# Nanobody substitutions against a HicB-like antitoxin

The target is a HicB-like antitoxin domain-containing protein from Bacillota.

Target sequence: MKTLSDYMKMNYRMEIVEDAEEGGFVVSFPELSGCLTCGDTKEKAIVNAIDAKRAWFEAALEAGMEINIPGAPSKDI

Starting nanobody, numbered sequentially like the target: EVQLVESGGGLVQAGDSLRLSCTASGRTFGIFMMAWFRQAPGKEREFVSVIEWSGGSTDYADSVRGRFSISADSAKNTVYLQMNSLKPEDTAVYYCAVGNFLGGELSRRRSIYYHWGQGTQVTVSS

Backbone model:
């Protein structure tokens, strides 16, 4: 079925929020429950988030869990 | 839905040891870090220790380094906190938390842990 490489190509929404209490930035993928991380800068947080997403998919695939498909990937116009 | 259940808390004397356990059940995919935080009366919840699920890398708050030891049994989705040489200042509710993150230097932040247990009380008398 779908592989890690397939999911990594999909357009999941990414949210970046400044952490006023602890500083830095928190990055999450709201469509992937529990997939979030942080970094001291936006750039570090985004890099960490890509790695977190990959590991999230690896764990979900190993557990045989269904993975949400993001909204319509609309590249076939 | 993830559930985290802490156990092993109690009342002990200064110098004693306790071993806390935290078992994750339900929907457990995406766990990379399991951590212990604690909250003493009138204080904010503070970082105690964390273990990286796959690599076994650990970190400790300075106040517990050398006295506490964190370990994991990934087959059971369980993390342990061995607390030795307990002091009255270790008195707190201890919370287990799970997070999915990389880049370890920020593993002490509360904001990246997406699920928390109900807590277990540890009381250390003089």
């Amino acid at each position: 079925m779908k592989t890690l490489s397939d999911y990594m190509k999909m357009n999941y929404r990414m949210e970046i929020v400044e952490d006023a209490e602890e500083g830095g930035f928190v990055v999450s993928f709201p469509e992937l429950s529990g997939c979030l991380t942080c970094g001291d800068t936006k750039e570090k947080a985004i890099v960490n988030a890509i790695d977190a997403k990959r590991a999230w998919f690896e764990a979900a695939l190993e557990a045989g869990m269904e993975i949400n498909i993001p909204g319509a990937p609309s590249k076939d116009i | 839905e993830v559930q985290l259940v802490e156990s092993g808390g109690g009342l002990v004397q200064a110098g004693d040891s306790l071993r806390l356990s935290c078992t994750a059940s339900g929907r457990t995919f995406g766990i990379f870090m399991m951590a212990w935080f604690r909250q003493a009366p009138g204080k904010e919840r503070e970082f105690v220790s964390v273990i990286e699920w796959s690599g076994g890398s650990t970190d400790y708050a300075d106040s517990v380094r050398g006295r506490f030891s964190i370990s994991a049994d990934s087959a059971k989705n369980t993390v342990y906190l061995q607390m030795n040489s307990l002091k009255p200042e270790d008195t707190a509710v201890y919370y287990c938390a799970v997070g999915n993150f990389l880049g370890g230097e920020l593993s002490r932040r509360r904001s990246i842990y997406y699920h928390w247990g109900q807590g277990t009380q540890v009381t250390v008398s003089s």

Every structure and outcome here is a computational prediction, and none rests on a binding measurement.

## 1. S111Y

The CDR3 substitution S111Y underperforms the starting design in silico. The serine hydrogen-bonds to target D19 and E22, and its backbone also bonds to E22. The mutant cannot be placed reliably, so its contacts are unknown, but tyrosine may be too large here. The starting design remains the template.

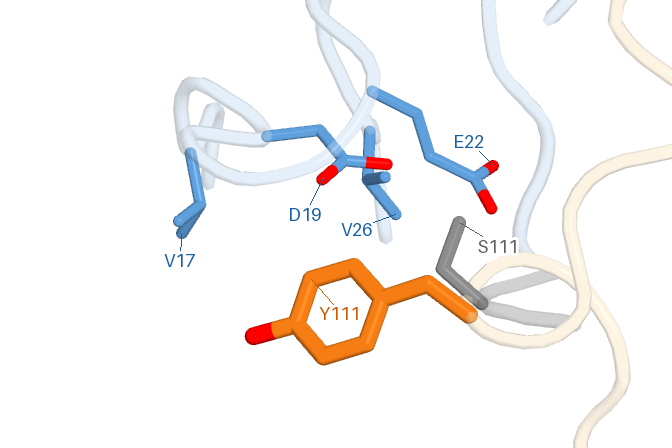
S111Y beside target D19, E22 and V26, with the old side chain gray, the new one orange and target residues blue. Here and below, any dashes link polar atoms that lie close in one sampled model; the description keeps to bonds found in a majority of the models.

## 2. L106D and S111D

Predicted affinity falls when L106D and S111D are combined in CDR3. In the template, L106 rests against target C38 and G39, while S111 bonds to target D19 and E22. No dependable pose emerges. Added negative charge may be unwelcome on this acidic surface, although this mutant cannot separate the two substitutions.

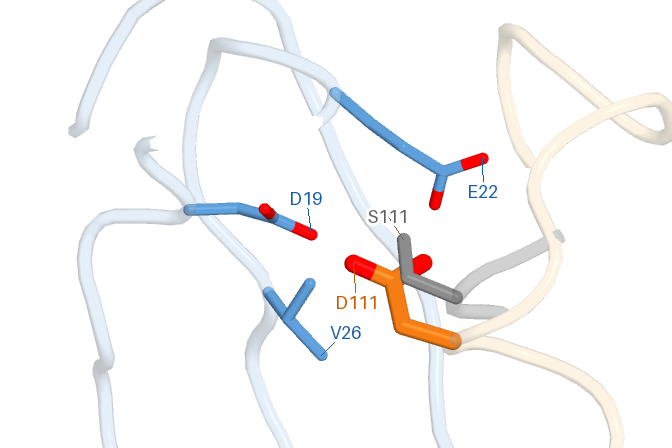
S111D with target D19, E22 and V26.

## 3. F29L

F29L, in CDR1, is level with the template by the score. Leucine covers the same hydrophobic target residues as phenylalanine, W56, A60 and M65, suggesting that an aromatic ring is unnecessary. Binder N100 also gains a hydrogen bond to the backbone of target G34.

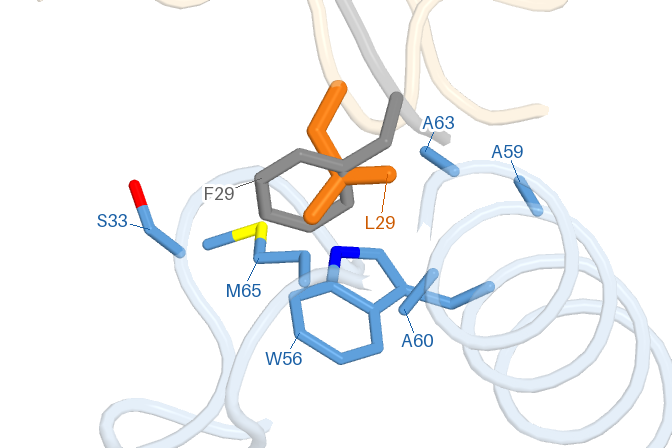
F29L among target W56, A60 and M65.

## 4. L102D

Predicted affinity holds steady with L102D in CDR3. Leucine lies against target D51 and A52, whereas aspartate only grazes target T37, C38 and N48. New hydrogen bonds, from binder N100 to target G34 and from the binder F101 backbone to target T37, may offset the lost packing.

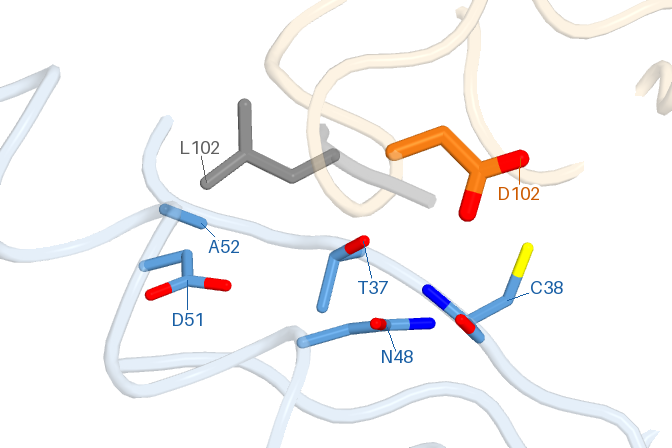
L102D near target T37, N48, D51 and A52.

## 5. S111D

On its own, S111D is inferior by the score. Its pose is uncertain, but a carboxylate replacing the hydroxyl beside target D19 and E22 would probably be repelled. This substitution could therefore suffice to explain the result of mutant 2.

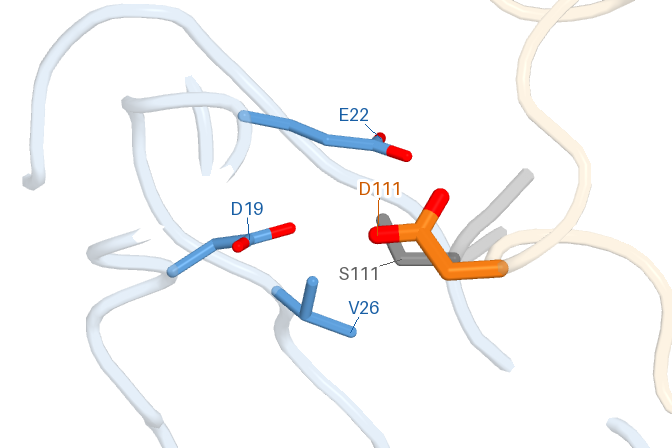
The single substitution S111D beside target D19, E22 and V26.

## 6. G103V and L106R

The CDR3 pair G103V and L106R performs like the template in silico. Valine reaches target N48, where glycine had no stable contact. Arginine retains leucine's packing against target C38 and bonds to its backbone, but loses target G39. The added contacts bring no net benefit.

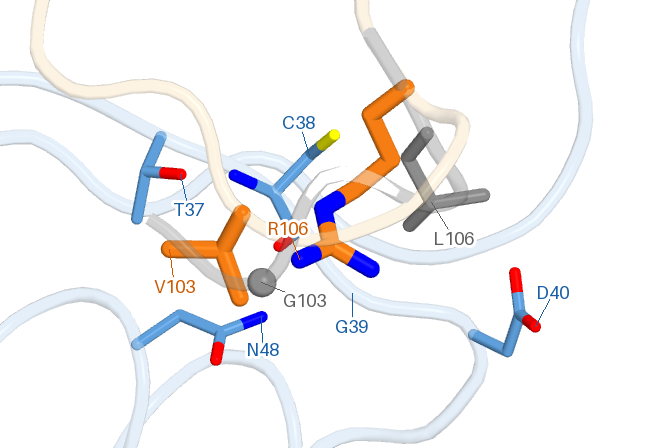
G103V and L106R with target C38, G39 and N48.

## 7. F101L

With F101L in CDR3, predicted affinity is essentially unchanged. Phenylalanine sits against target T37, while leucine merely brushes target L36, T37, A52 and A55. The ring's packing appears dispensable in this template.

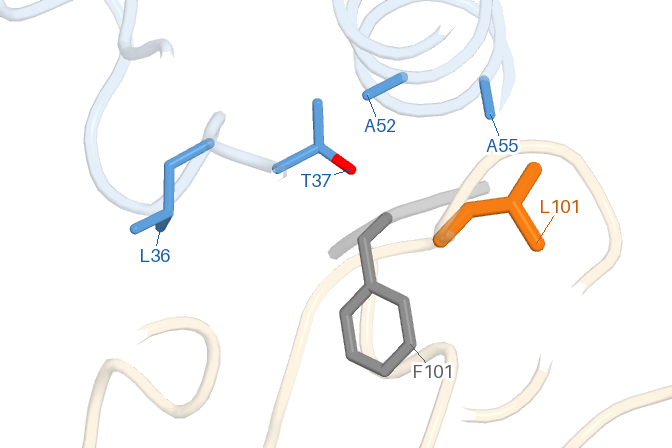
F101L near target L36, T37, A52 and A55.

## 8. R110W

The CDR3 mutant R110W underperforms in silico. Arginine forms a salt bridge with target E21, and its backbone bonds to target E22. The mutant yields no trustworthy pose, but a bulky, uncharged indole plausibly suits these glutamates less than a flexible cation does.

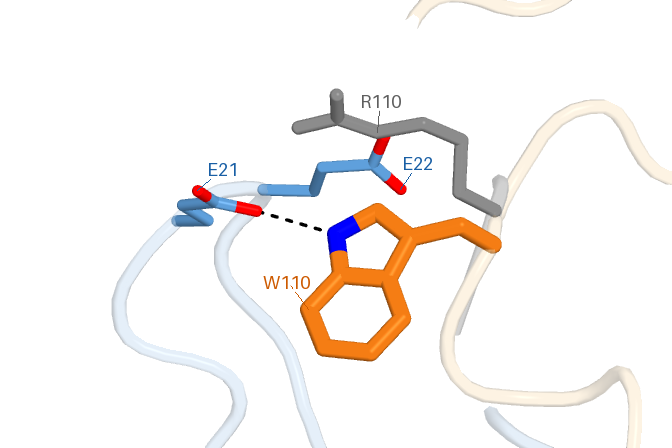
R110W beside target E21 and E22.

## 9. F32I and R108K

Together, F32I in CDR1 and R108K in CDR3 tie with the template by the score. Packing against target A55 dwindles to a light touch with isoleucine, and lysine loses arginine's marginal contact with target E22. Binder F101 gains packing against target N48 and A52, possibly compensating.

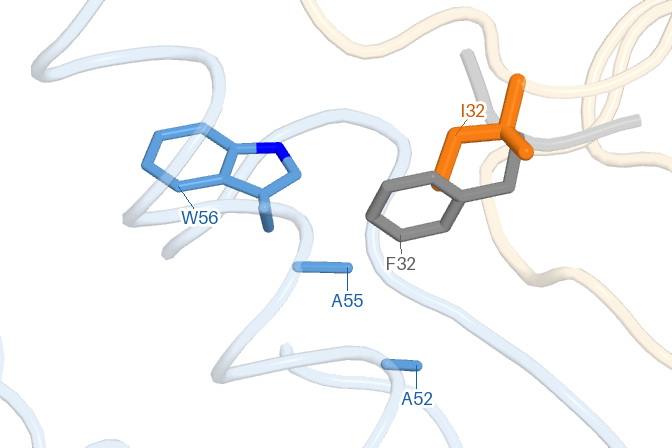
F32I with target A52, A55 and W56.

## 10. R109E

Predicted affinity falls with R109E in CDR3. Arginine bonds to the backbone of target E22 and G23, lies against E22 and forms a salt bridge with target D40. Glutamate cannot donate those hydrogen bonds and would probably repel the nearby acids, though the mutant's placement is unresolved.

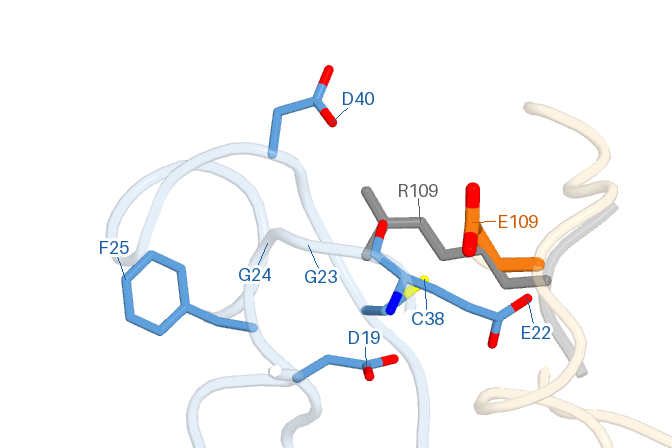
R109E, laid onto the template's pose, near target E22, G23 and D40.

## 11. F29V

F29V matches the template in silico. The smaller valine gives up target W56 and A60, keeps M65 and picks up A59. As with leucine, this patch appears to accept hydrophobic side chains of different sizes.

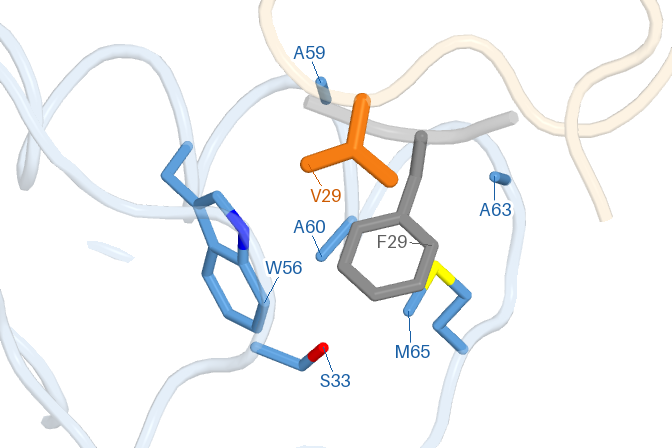
F29V near target W56, A59, A60 and M65.

## 12. R108E

The charge reversal R108E leaves predicted affinity about where it was. Both side chains only skim target E22. Unlike its neighbour at 109, this binder position seems too peripheral for charge to matter much.

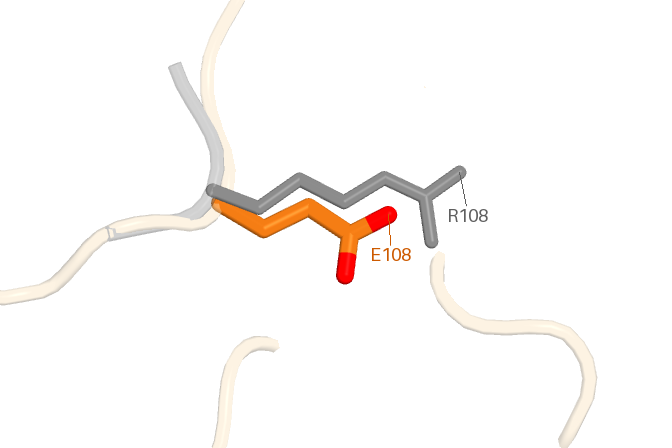
R108E, with no target residue close enough to be drawn.

## 13. N100S

N100S, in CDR3, is superior by the score and becomes the template. Asparagine only loosely touches target G34 through T37, A52 and W56. Serine settles against target L36 and hydrogen-bonds to the backbone of G34 and L36. Binder F101 gains a backbone bond to target T37 and packing against target D51, suggesting that a compact residue at 100 seats the loop better.

The improvement comes despite some apparent costs. Binder R27 leaves target M65, binder R109 loses its salt bridge with target D40, and binder E44 approaches the like-charged target E21.

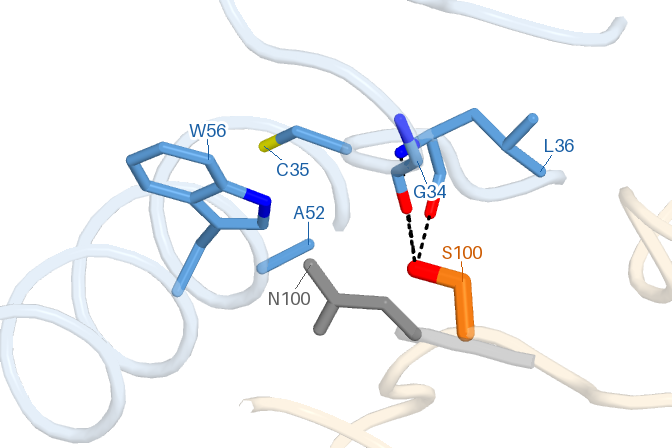
N100S with target G34, C35 and L36.

## 14. F101Y

F101Y performs on a par with the new template in silico. Tyrosine preserves the backbone bond to target T37 and the packing against target D51, A52 and A55. Its hydroxyl finds no new partner, and the substitution is not retained here.

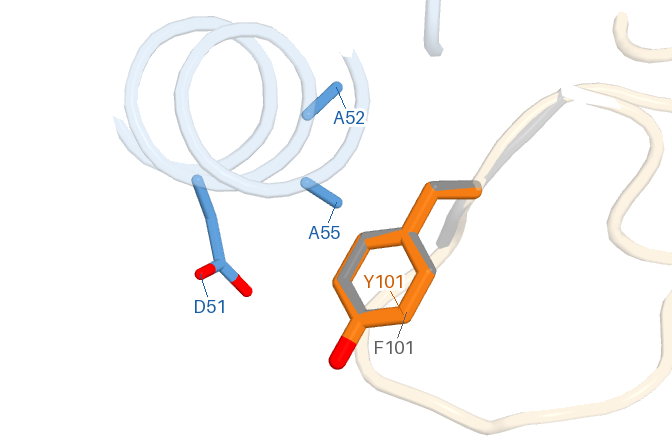
F101Y against target D51, A52 and A55.

## 15. E105D

With E105D in CDR3, predicted affinity falls. Neither acid contacts the target consistently. Binder R109 trades a salt bridge with target D19 for one with D40 and gains a bond to the target E22 backbone, but these shifts do not clearly explain the decline.

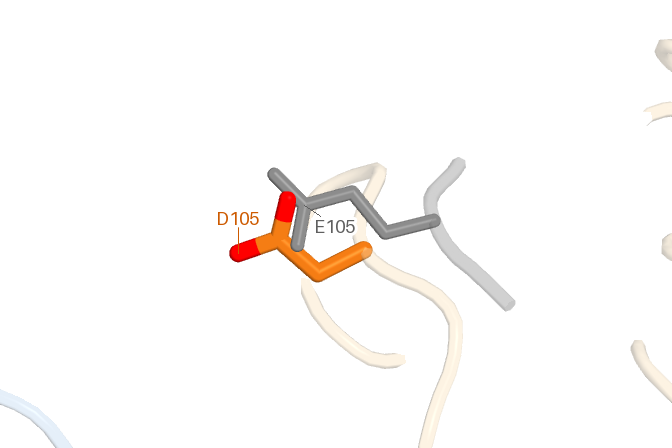
E105D, with no target residue within drawing range.

## 16. F101Y and L106V

The combination of F101Y and L106V outperforms the template in silico, and both are carried forward. Tyrosine keeps phenylalanine's contacts, while neither leucine nor valine at 106 now engages the target steadily. Because F101Y alone was neutral, the gain presumably comes from L106V or from the pairing. The contacts offer no explanation.

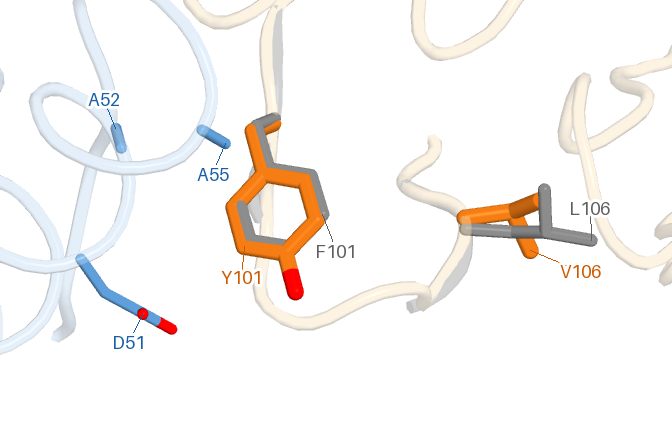
F101Y and L106V, with target D51, A52 and A55.

## 17. S100P

S100P is comparable to the template by the score, and serine stays. Proline still rests against target L36 but loses the hydrogen bonds to target G34 and L36. Binder Y101 loses its bond to target T37, while binder L102 and I112 gain packing against target T37 and C38, respectively. A compact fit at 100 may thus matter more than hydrogen bonding.

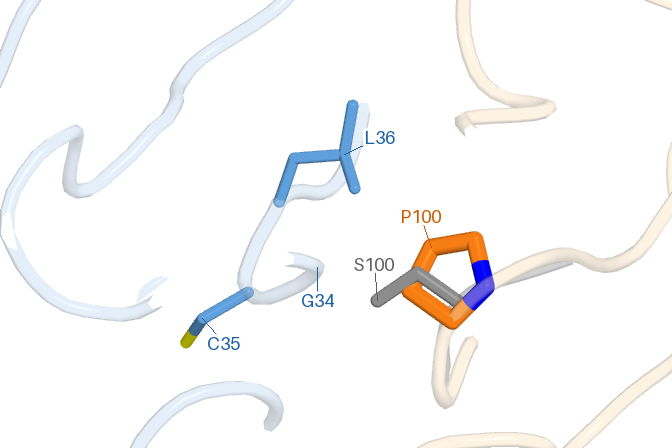
S100P beside target G34, C35 and L36.

## 18. S111A

Predicted affinity rises with S111A, which joins the template. Alanine gives up the hydrogen bond to target D19 but keeps the backbone bond to target E22. Binder R109 regains its salt bridge with target D40, while binder R110 loses its own with target E21. Given the tyrosine and aspartate results, position 111 appears to need a small, uncharged side chain rather than a hydroxyl.

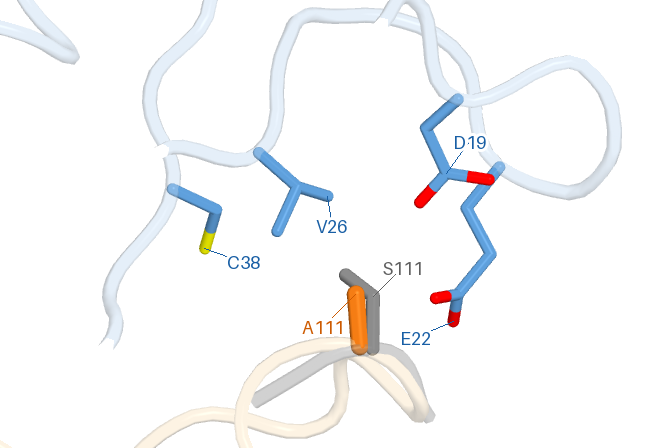
S111A near target D19, E22, V26 and C38.

## The resulting design and the target's preferences

The best design carries N100S, F101Y, L106V and S111A. It is far superior to the starting nanobody by the score, and its modelled interface is moderately confident.

Final sequence: EVQLVESGGGLVQAGDSLRLSCTASGRTFGIFMMAWFRQAPGKEREFVSVIEWSGGSTDYADSVRGRFSISADSAKNTVYLQMNSLKPEDTAVYYCAVGSYLGGEVSRRRAIYYHWGQGTQVTVSS

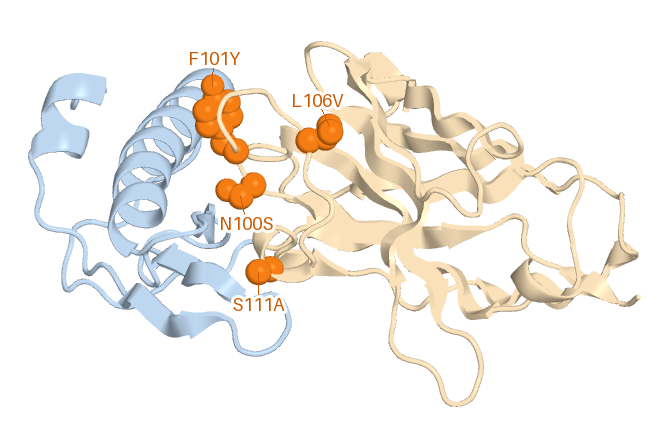
The final complex, with the target pale blue, the binder pale orange and the side chains that differ from the start as orange spheres.

The predictions favor an interface carried mainly by CDR3. At the target's acidic stretch from D19 to E22, they favor arginines at binder 109 and 110 and a small neutral residue at 111, with the backbones of 110 and 111 bonding to target E22. Along the target's L36 to C38 strand, they favor compact serine or proline at binder 100. Binder I112 also packs there, although it was never varied.

On the helical side, either phenylalanine or tyrosine at binder 101 covers target D51, A52 and A55, with tyrosine and V106 together giving a predicted gain. Binder 29 accepts several hydrophobic residues against the patch around target M65, and 102 and 108 appear tolerant.

The predictions disfavor acidic residues at binder 109 and 111, large aromatic residues at 110 and 111, and shortening binder E105 to aspartate.